Q: The target is an OmpR/PhoB-type domain-containing protein from Actinomycetota: MEHVPELEIRPDEGMAIAGDVVIPLSAREIDLLAAMAKRENRVVRREDLYRIVWGQPLRAGDRSIDVYVHKLRVKLETAVPHARFIHTHVGFGYRYGAELSHAFHNQATRP

The starting binder is this nanobody: EVQLVESGGGLVQAGGSLRLSCVASGIIDSSYFMAWYRQPPGNERDWVATIGIITKNYADSVKGRFTVSRDNAKNTLYLQMNSLEPEDTATYYCWDDDRKIWGQGTLVTVSS

Folding the sequences together gives this model.
Amino acid sequence: MEHVPELEIRPDEGMAIAGDVVIPLSAREIDLLAAMAKRENRVVRREDLYRIVWGQPLRAGDRSIDVYVHKLRVKLETAVPHARFIHTHVGFGYRYGAELSHAFHNQATRP
Amino acid sequence: EVQLVESGGGLVQAGGSLRLSCVASGIIDSSYFMAWYRQPPGNERDWVATIGIITKNYADSVKGRFTVSRDNAKNTLYLQMNSLEPEDTATYYCWDDDRKIWGQGTLVTVSS
């Protein structure tokens, strides 16, 4: 499969859907995903992402945004192993964009 | 062109309540993230509350007294303000984070 499924956010049901795959998400994970997806293919600074979702400025040394992004990334990659949705730009921030995983591009079989 | 219009401000006695509304004009889809800010006289604009698709967040100074909500069918954001104190006196602004636009502001004055 060379097509990466588009994520559909279902907030009333507490999930995202990638094609036929259901991905249960917490309330914070849904809001975080929505904030990132609204800014598709743009690098969003950690401080801006935190302010959008939590409302207040990110304090120096506070890594809570990075913990939540990691949790969200793991859920997405576990559910859709052949795709990557969240990309880290070290020193700058995070970017949402559905891309075929390099590691899975050459695999011959899918579940 | 989308514009945000706040209403519901006014003069209220300490301990009183007010409900602010922010109506988005024009043909628009509902935004994912909206917020209330306030600017006390002679001070900087401070964050009050944010509402996402699901979660709500409040500044410590207003927790338990203020409630943010919205009605997406009416493109309206609300701020219910209870147990008002003189320190809540400010111009209150609606913020649409998706569109990066501010409302015009509505003045709230809380008298002792």

A: All structures and binding effects here are predicted from computed interfaces, not measured.

Q: The binder's N57, in CDR2, hydrogen-bonds to the target's R28 and V53 backbone and rests against its W54. Tell me if N57E compromises binding.

A: Yes, predicted binding is badly compromised, and no reliable pose emerges. Glutamate might suit the target's arginine, but it cannot donate a hydrogen bond as asparagine does, which may matter.

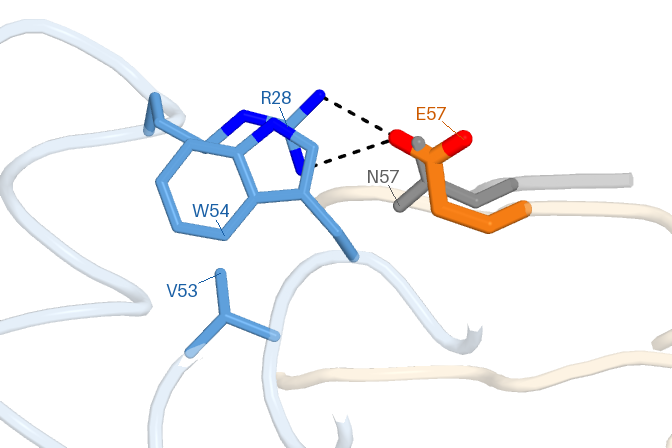
N57E, with the old side chain gray, the new one orange, and target R28, V53 and W54 blue. Throughout, dashed lines are the polar contacts of just the one model drawn; a bond that most other predictions lack is treated as absent in the text.

Q: The binder's F33, in CDR1, lies against target D31, A35, I52 and V53. What happens when the binder carries F33D with N57I?

A: Binding probably deteriorates sharply, with no dependable pose. Aspartate would bring charge to a largely hydrophobic patch beside a target acid, and isoleucine has no side-chain hydrogen bonds to offer. Either could be responsible.

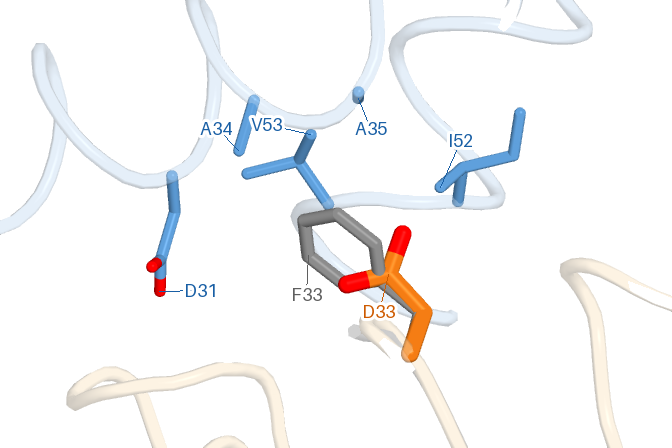
F33D laid onto the parent's pose, with target D31, A34, A35, I52 and V53.

Q: The binder's G52, in CDR2, only grazes target D31. Predict the direction in which G52V with F33L shifts affinity.

A: Downward; affinity likely drops steeply, and placement becomes uncertain. Losing the ring or crowding the glycine site could explain it.

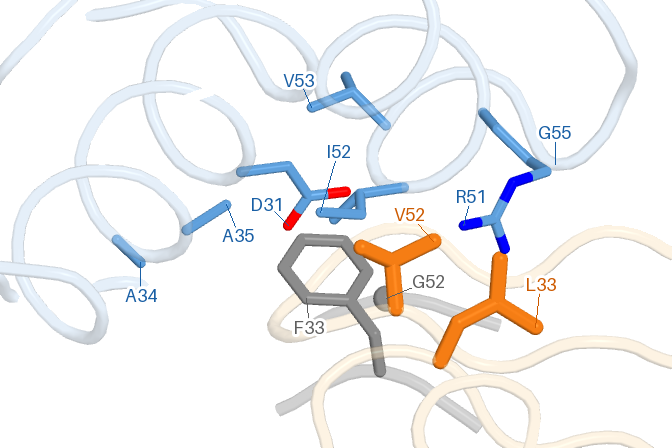
F33L and G52V, with target D31, A35, I52 and V53.

Q: The binder's Y32, in CDR1, touches target A34 and K38. Its D97, in CDR3, forms salt bridges with target R39 and R51 and touches target I52. Does Y32L with D97Q improve binding, or is it a liability?

A: It greatly improves predicted binding, and this variant becomes the parent sequence. L32 keeps the tyrosine's contacts, while Q97 keeps only target I52. Elsewhere, the binder's D98 gains a salt bridge to target R39, its T50 meets target G55, and its N57 loses the backbone bond. Its K100 also no longer sits near the two target arginines. Reduced repulsion may help, but neither swap can be credited alone.

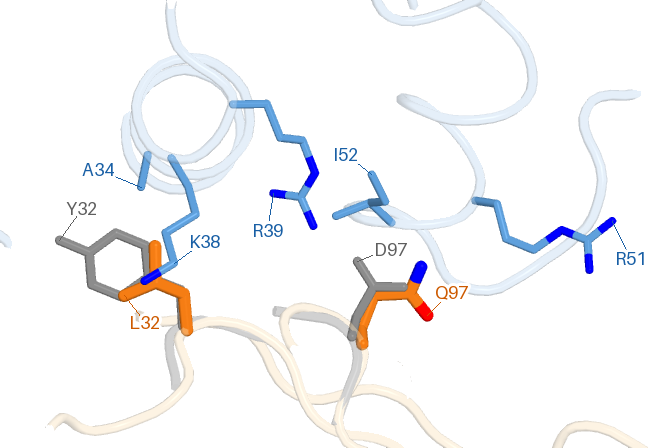
D97Q and Y32L, with target A34, K38, R39, R51 and I52.

Q: The binder's N57 now contacts target R28 and W54, and its D98, in CDR3, target K38 and R39. For the N57H and D98F variant, indicate the direction of any change.

A: Downward: predicted binding deteriorates. H57 keeps those contacts and regains the backbone bond, while F98 spreads over target A35, K38, R39 and I52. The salt bridge goes, however, as do the binder's L32 contacts, and the added packing apparently doesn't compensate.

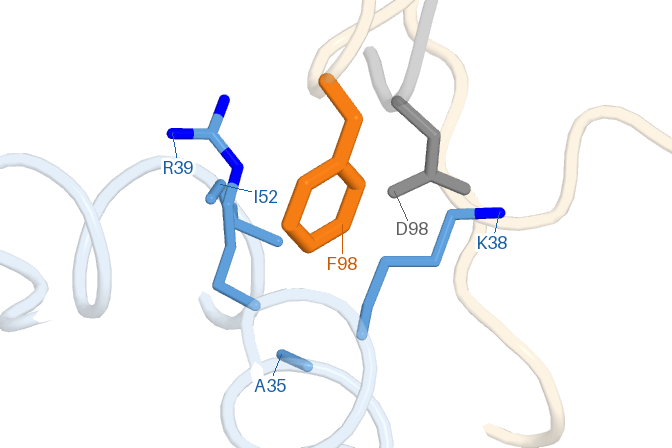
D98F, with target A35, K38, R39 and I52.

Q: Back to the binder's F33, on the hydrophobic patch, and G52, beside target D31. Tell me if F33L with G52M compromises binding.

A: Yes, severely, by prediction, and no trustworthy pose remains. A smaller side chain at 33 and a larger one at 52 may again spoil the fit.

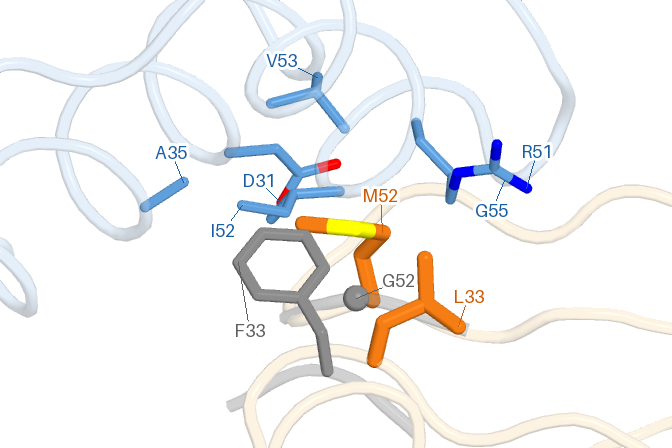
F33L and G52M, with target D31, A35, I52 and V53.

Q: What happens with F33W and N57Q, which enlarge the binder's ring on that patch and its amide at target R28?

A: Binding probably deteriorates greatly, with no clear placement. Both swaps preserve the general chemistry, so size may matter at one or both sites.

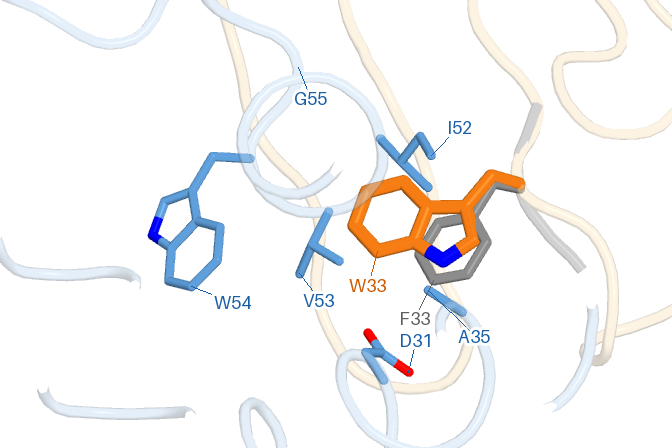
F33W laid onto the parent's pose, with target D31, A35, I52 and V53.

Q: The binder's I54, in CDR2, nestles against target P11, A27 and I30, and its backbone bonds to target D31. Predict how affinity shifts with I54T plus N57R, next to target R28.

A: Downward; it likely drops a long way, and the pose is unresolved. Threonine offers less hydrophobic surface, and arginine would face another positive charge, so both are suspects.

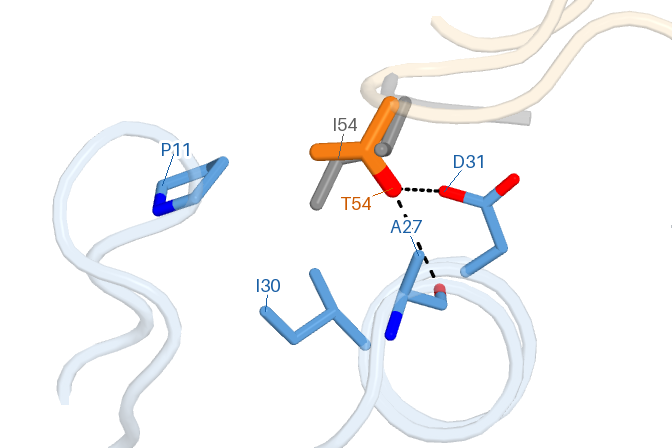
I54T, with target P11, A27, I30 and D31.

Q: The binder's I53, in CDR2, touches target P11 and A34, and its backbone also bonds to target D31. Is I53R, with F33M on the hydrophobic patch, an improvement or a liability?

A: It's a major predicted liability, leaving no credible pose. Both swaps put flexible chains, one of them charged, where firmer hydrophobic shapes may be needed.

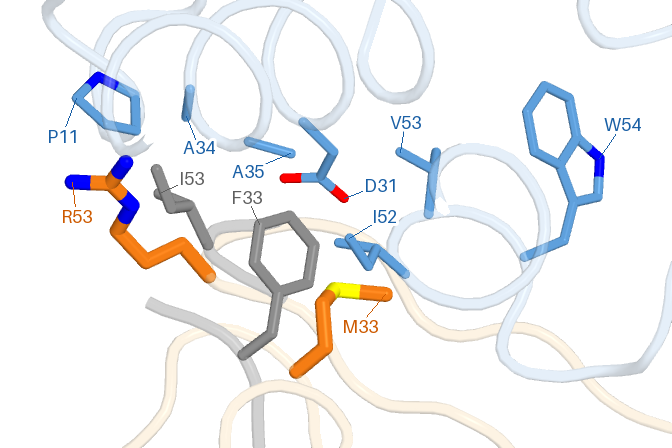
F33M and I53R, with target P11, D31, A34, A35, I52 and V53.

Q: The binder's S31, in CDR1, has no lasting target contact, and its G52 just brushes target D31. For S31L with G52L, which way does binding move?

A: Downward: modelled binding weakens. L31 still finds no steady partner, while L52 presses against target D31 and V53. The binder's F33 trades target D31 for A34 and K38, which its L32 loses. Bulk at 52 seems to displace CDR1.

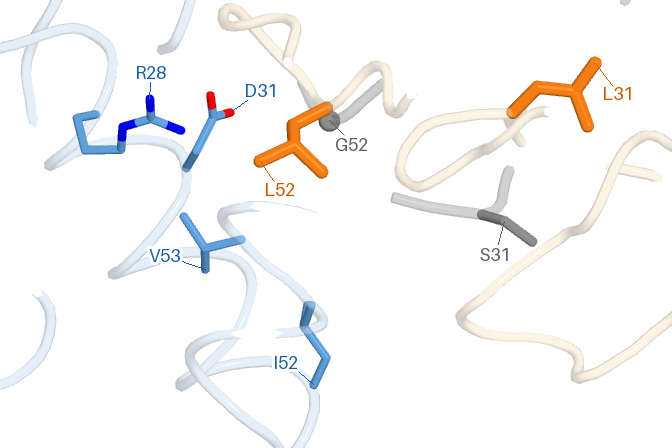
G52L and S31L, with target R28, D31, I52 and V53.

Q: Tell me if binding is compromised by F33L, on the hydrophobic patch, with D98N, at the salt bridge to target R39.

A: Yes, predicted binding suffers heavily, and the pose is uncertain. Neutralizing the acid may contribute, but every F33L variant so far fares this way, which suggests the ring matters.

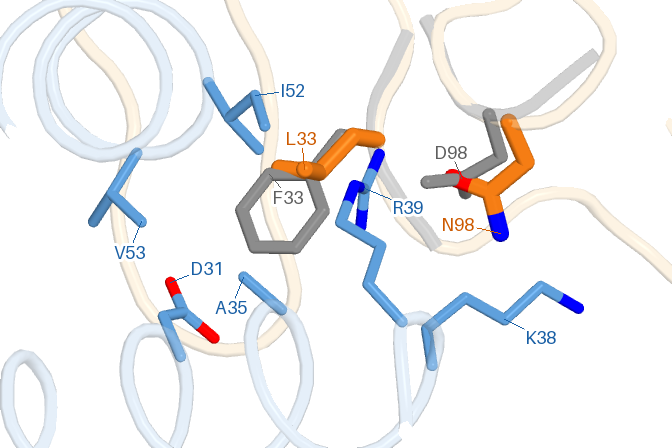
F33L and D98N laid onto the parent's pose, with target D31, A35, K38, R39, I52 and V53.

Q: The binder's Q97 touches target I52. What happens when it carries Q97E?

A: Binding probably improves, and this becomes the parent sequence. E97 keeps that contact and adds a salt bridge to target R51. The two side chains are nearly the same size, so charge is the likely cause. It apparently outweighs the binder's K100 returning near that arginine and its T50 leaving target G55.

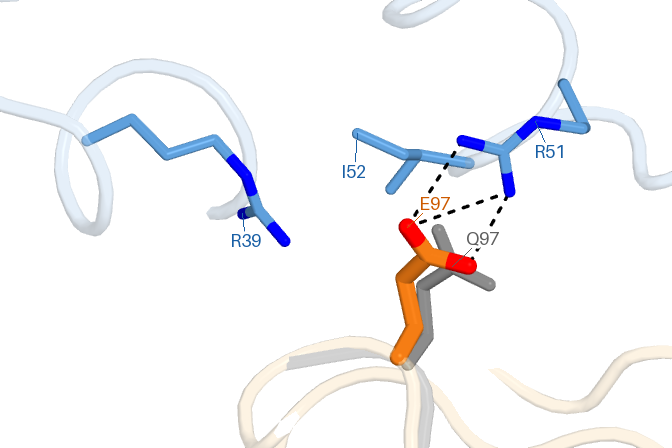
Q97E, with target R39, R51 and I52.

Q: Predict the direction in which G52R alone, at the binder's glancing contact with target D31, shifts affinity.

A: Downward; affinity likely plunges. R52 forms a salt bridge with target D31 and bonds to the target's V53 backbone, but it also approaches the positive target R28. As with leucine here, the binder's L32 loses its contacts and its F33 leaves target D31. The new bonds probably cannot repay that disruption.

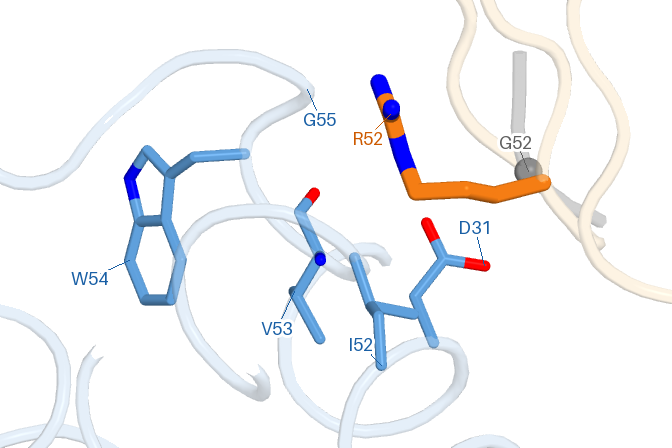
G52R, with target D31, I52, V53, W54 and G55.

Q: The binder's I54 sits against target P11, A27 and I30, and its D98 against target K38 and R39. Does I54L with D98E improve binding, or is it a liability?

A: It improves predicted binding, and both swaps enter the parent sequence. The new residues keep the same partners, so the contacts don't explain the gain or show which swap supplies it.

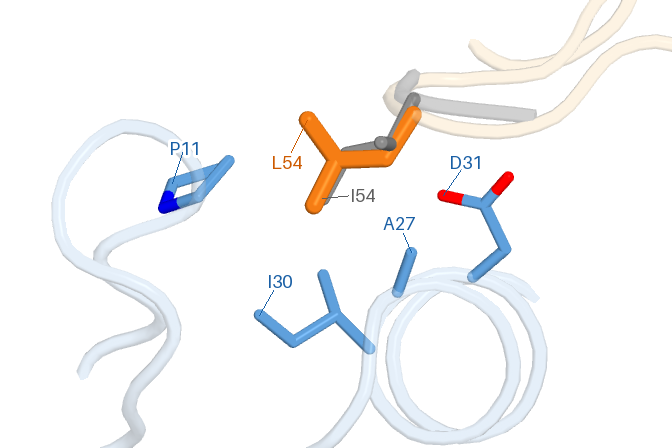
I54L, with target P11, A27, I30 and D31.

Q: The binder's K100, in CDR3, lies near the similarly charged target R51. For K100R, indicate the direction of any change.

A: No real change is predicted, so the parent sequence keeps lysine. Arginine leaves a positive charge by the same neighbor, presumably with similar repulsion.

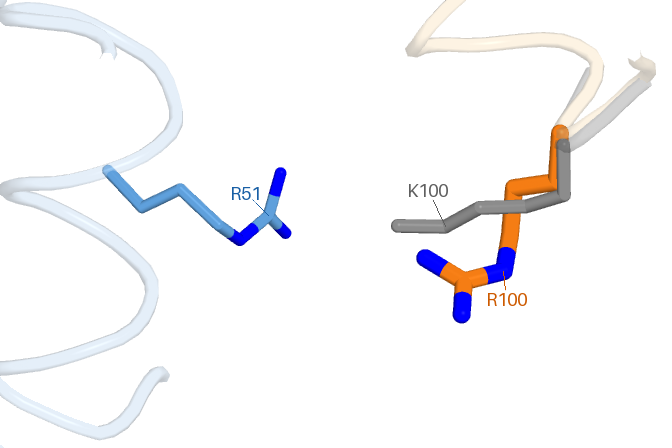
K100R, with target R51.

Q: Tell me if binding is compromised by F33Q, on the hydrophobic patch, with E97D, at the contact with target R51 and I52.

A: Yes, it is expected to be far weaker, with no settled pose. The starting binder holds a pose with D97, so losing phenylalanine is the likelier cause, though the shorter acid may contribute.

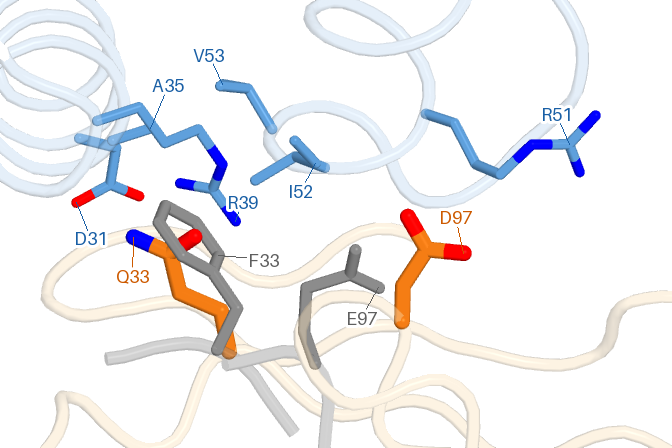
F33Q and E97D, with target D31, A35, R39, R51, I52 and V53.

Q: The binder's I53 now touches target P11 and bonds through its backbone to target D31, while its E97 pairs with target R51. What happens with I53L and E97R?

A: Binding probably deteriorates. L53 keeps the same contacts, while R97 retains target I52 but loses the salt bridge. That points to the charge reversal, without clearing leucine.

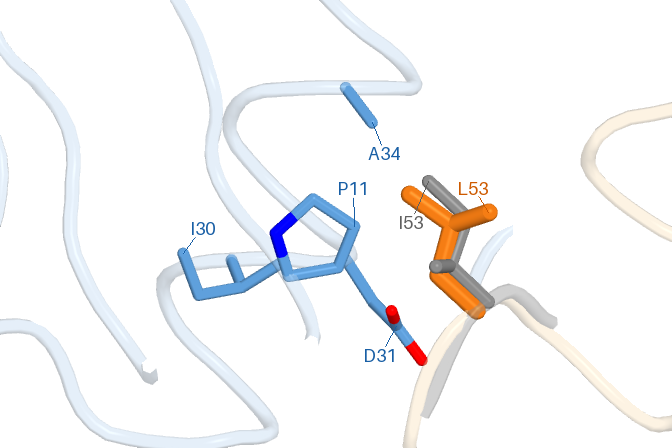
I53L, with target P11, I30, D31 and A34.

Q: Which design comes out best overall?

A: The one carrying Y32L, I54L, D97E and D98E, which has a confidently modelled interface and is predicted to bind far better than the start: EVQLVESGGGLVQAGGSLRLSCVASGIIDSSLFMAWYRQPPGNERDWVATIGILTKNYADSVKGRFTVSRDNAKNTLYLQMNSLEPEDTATYYCWDEERKIWGQGTLVTVSS

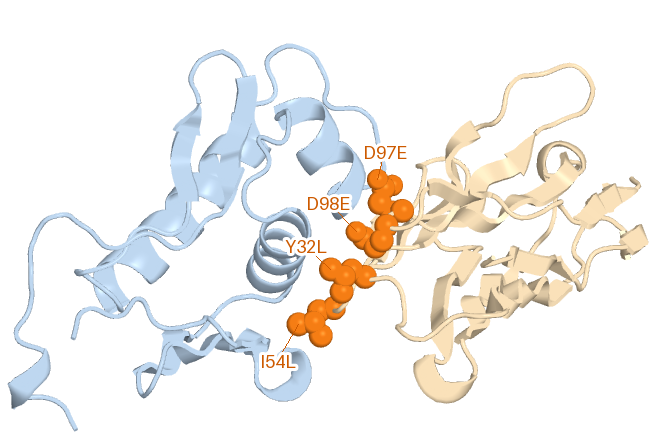
The whole final complex, with the target pale blue, the binder pale orange and the side chains that differ from the start as orange spheres.

Q: What does this target want from a binder?

A: The predictions favor hydrophobic packing flanked by specific polar contacts. In the binder's CDR1, that means leucine at 32 and phenylalanine at 33. Every variant replacing F33 fares far worse, although each carries a second swap.

In CDR2, they favor glycine at 52 and aliphatic side chains at 53 and 54, against target P11. The backbone of binder residues 53 to 55 bonds to target D31, and the small polar T55 and N57 bond to target R28. The framework's W47, never varied, covers target G55 and Q56. In CDR3, glutamates are favored at 97 and 98, facing target R51 and R39 respectively.

The predictions argue against adding bulk at binder position 52, even when it creates contacts. Less certainly, since the swaps come paired, they also disfavor polar or charged side chains at 53 and 54, a positive charge at 97 and losing the acid at 98. No variant replacing the binder's N57 does as well as its parent sequence.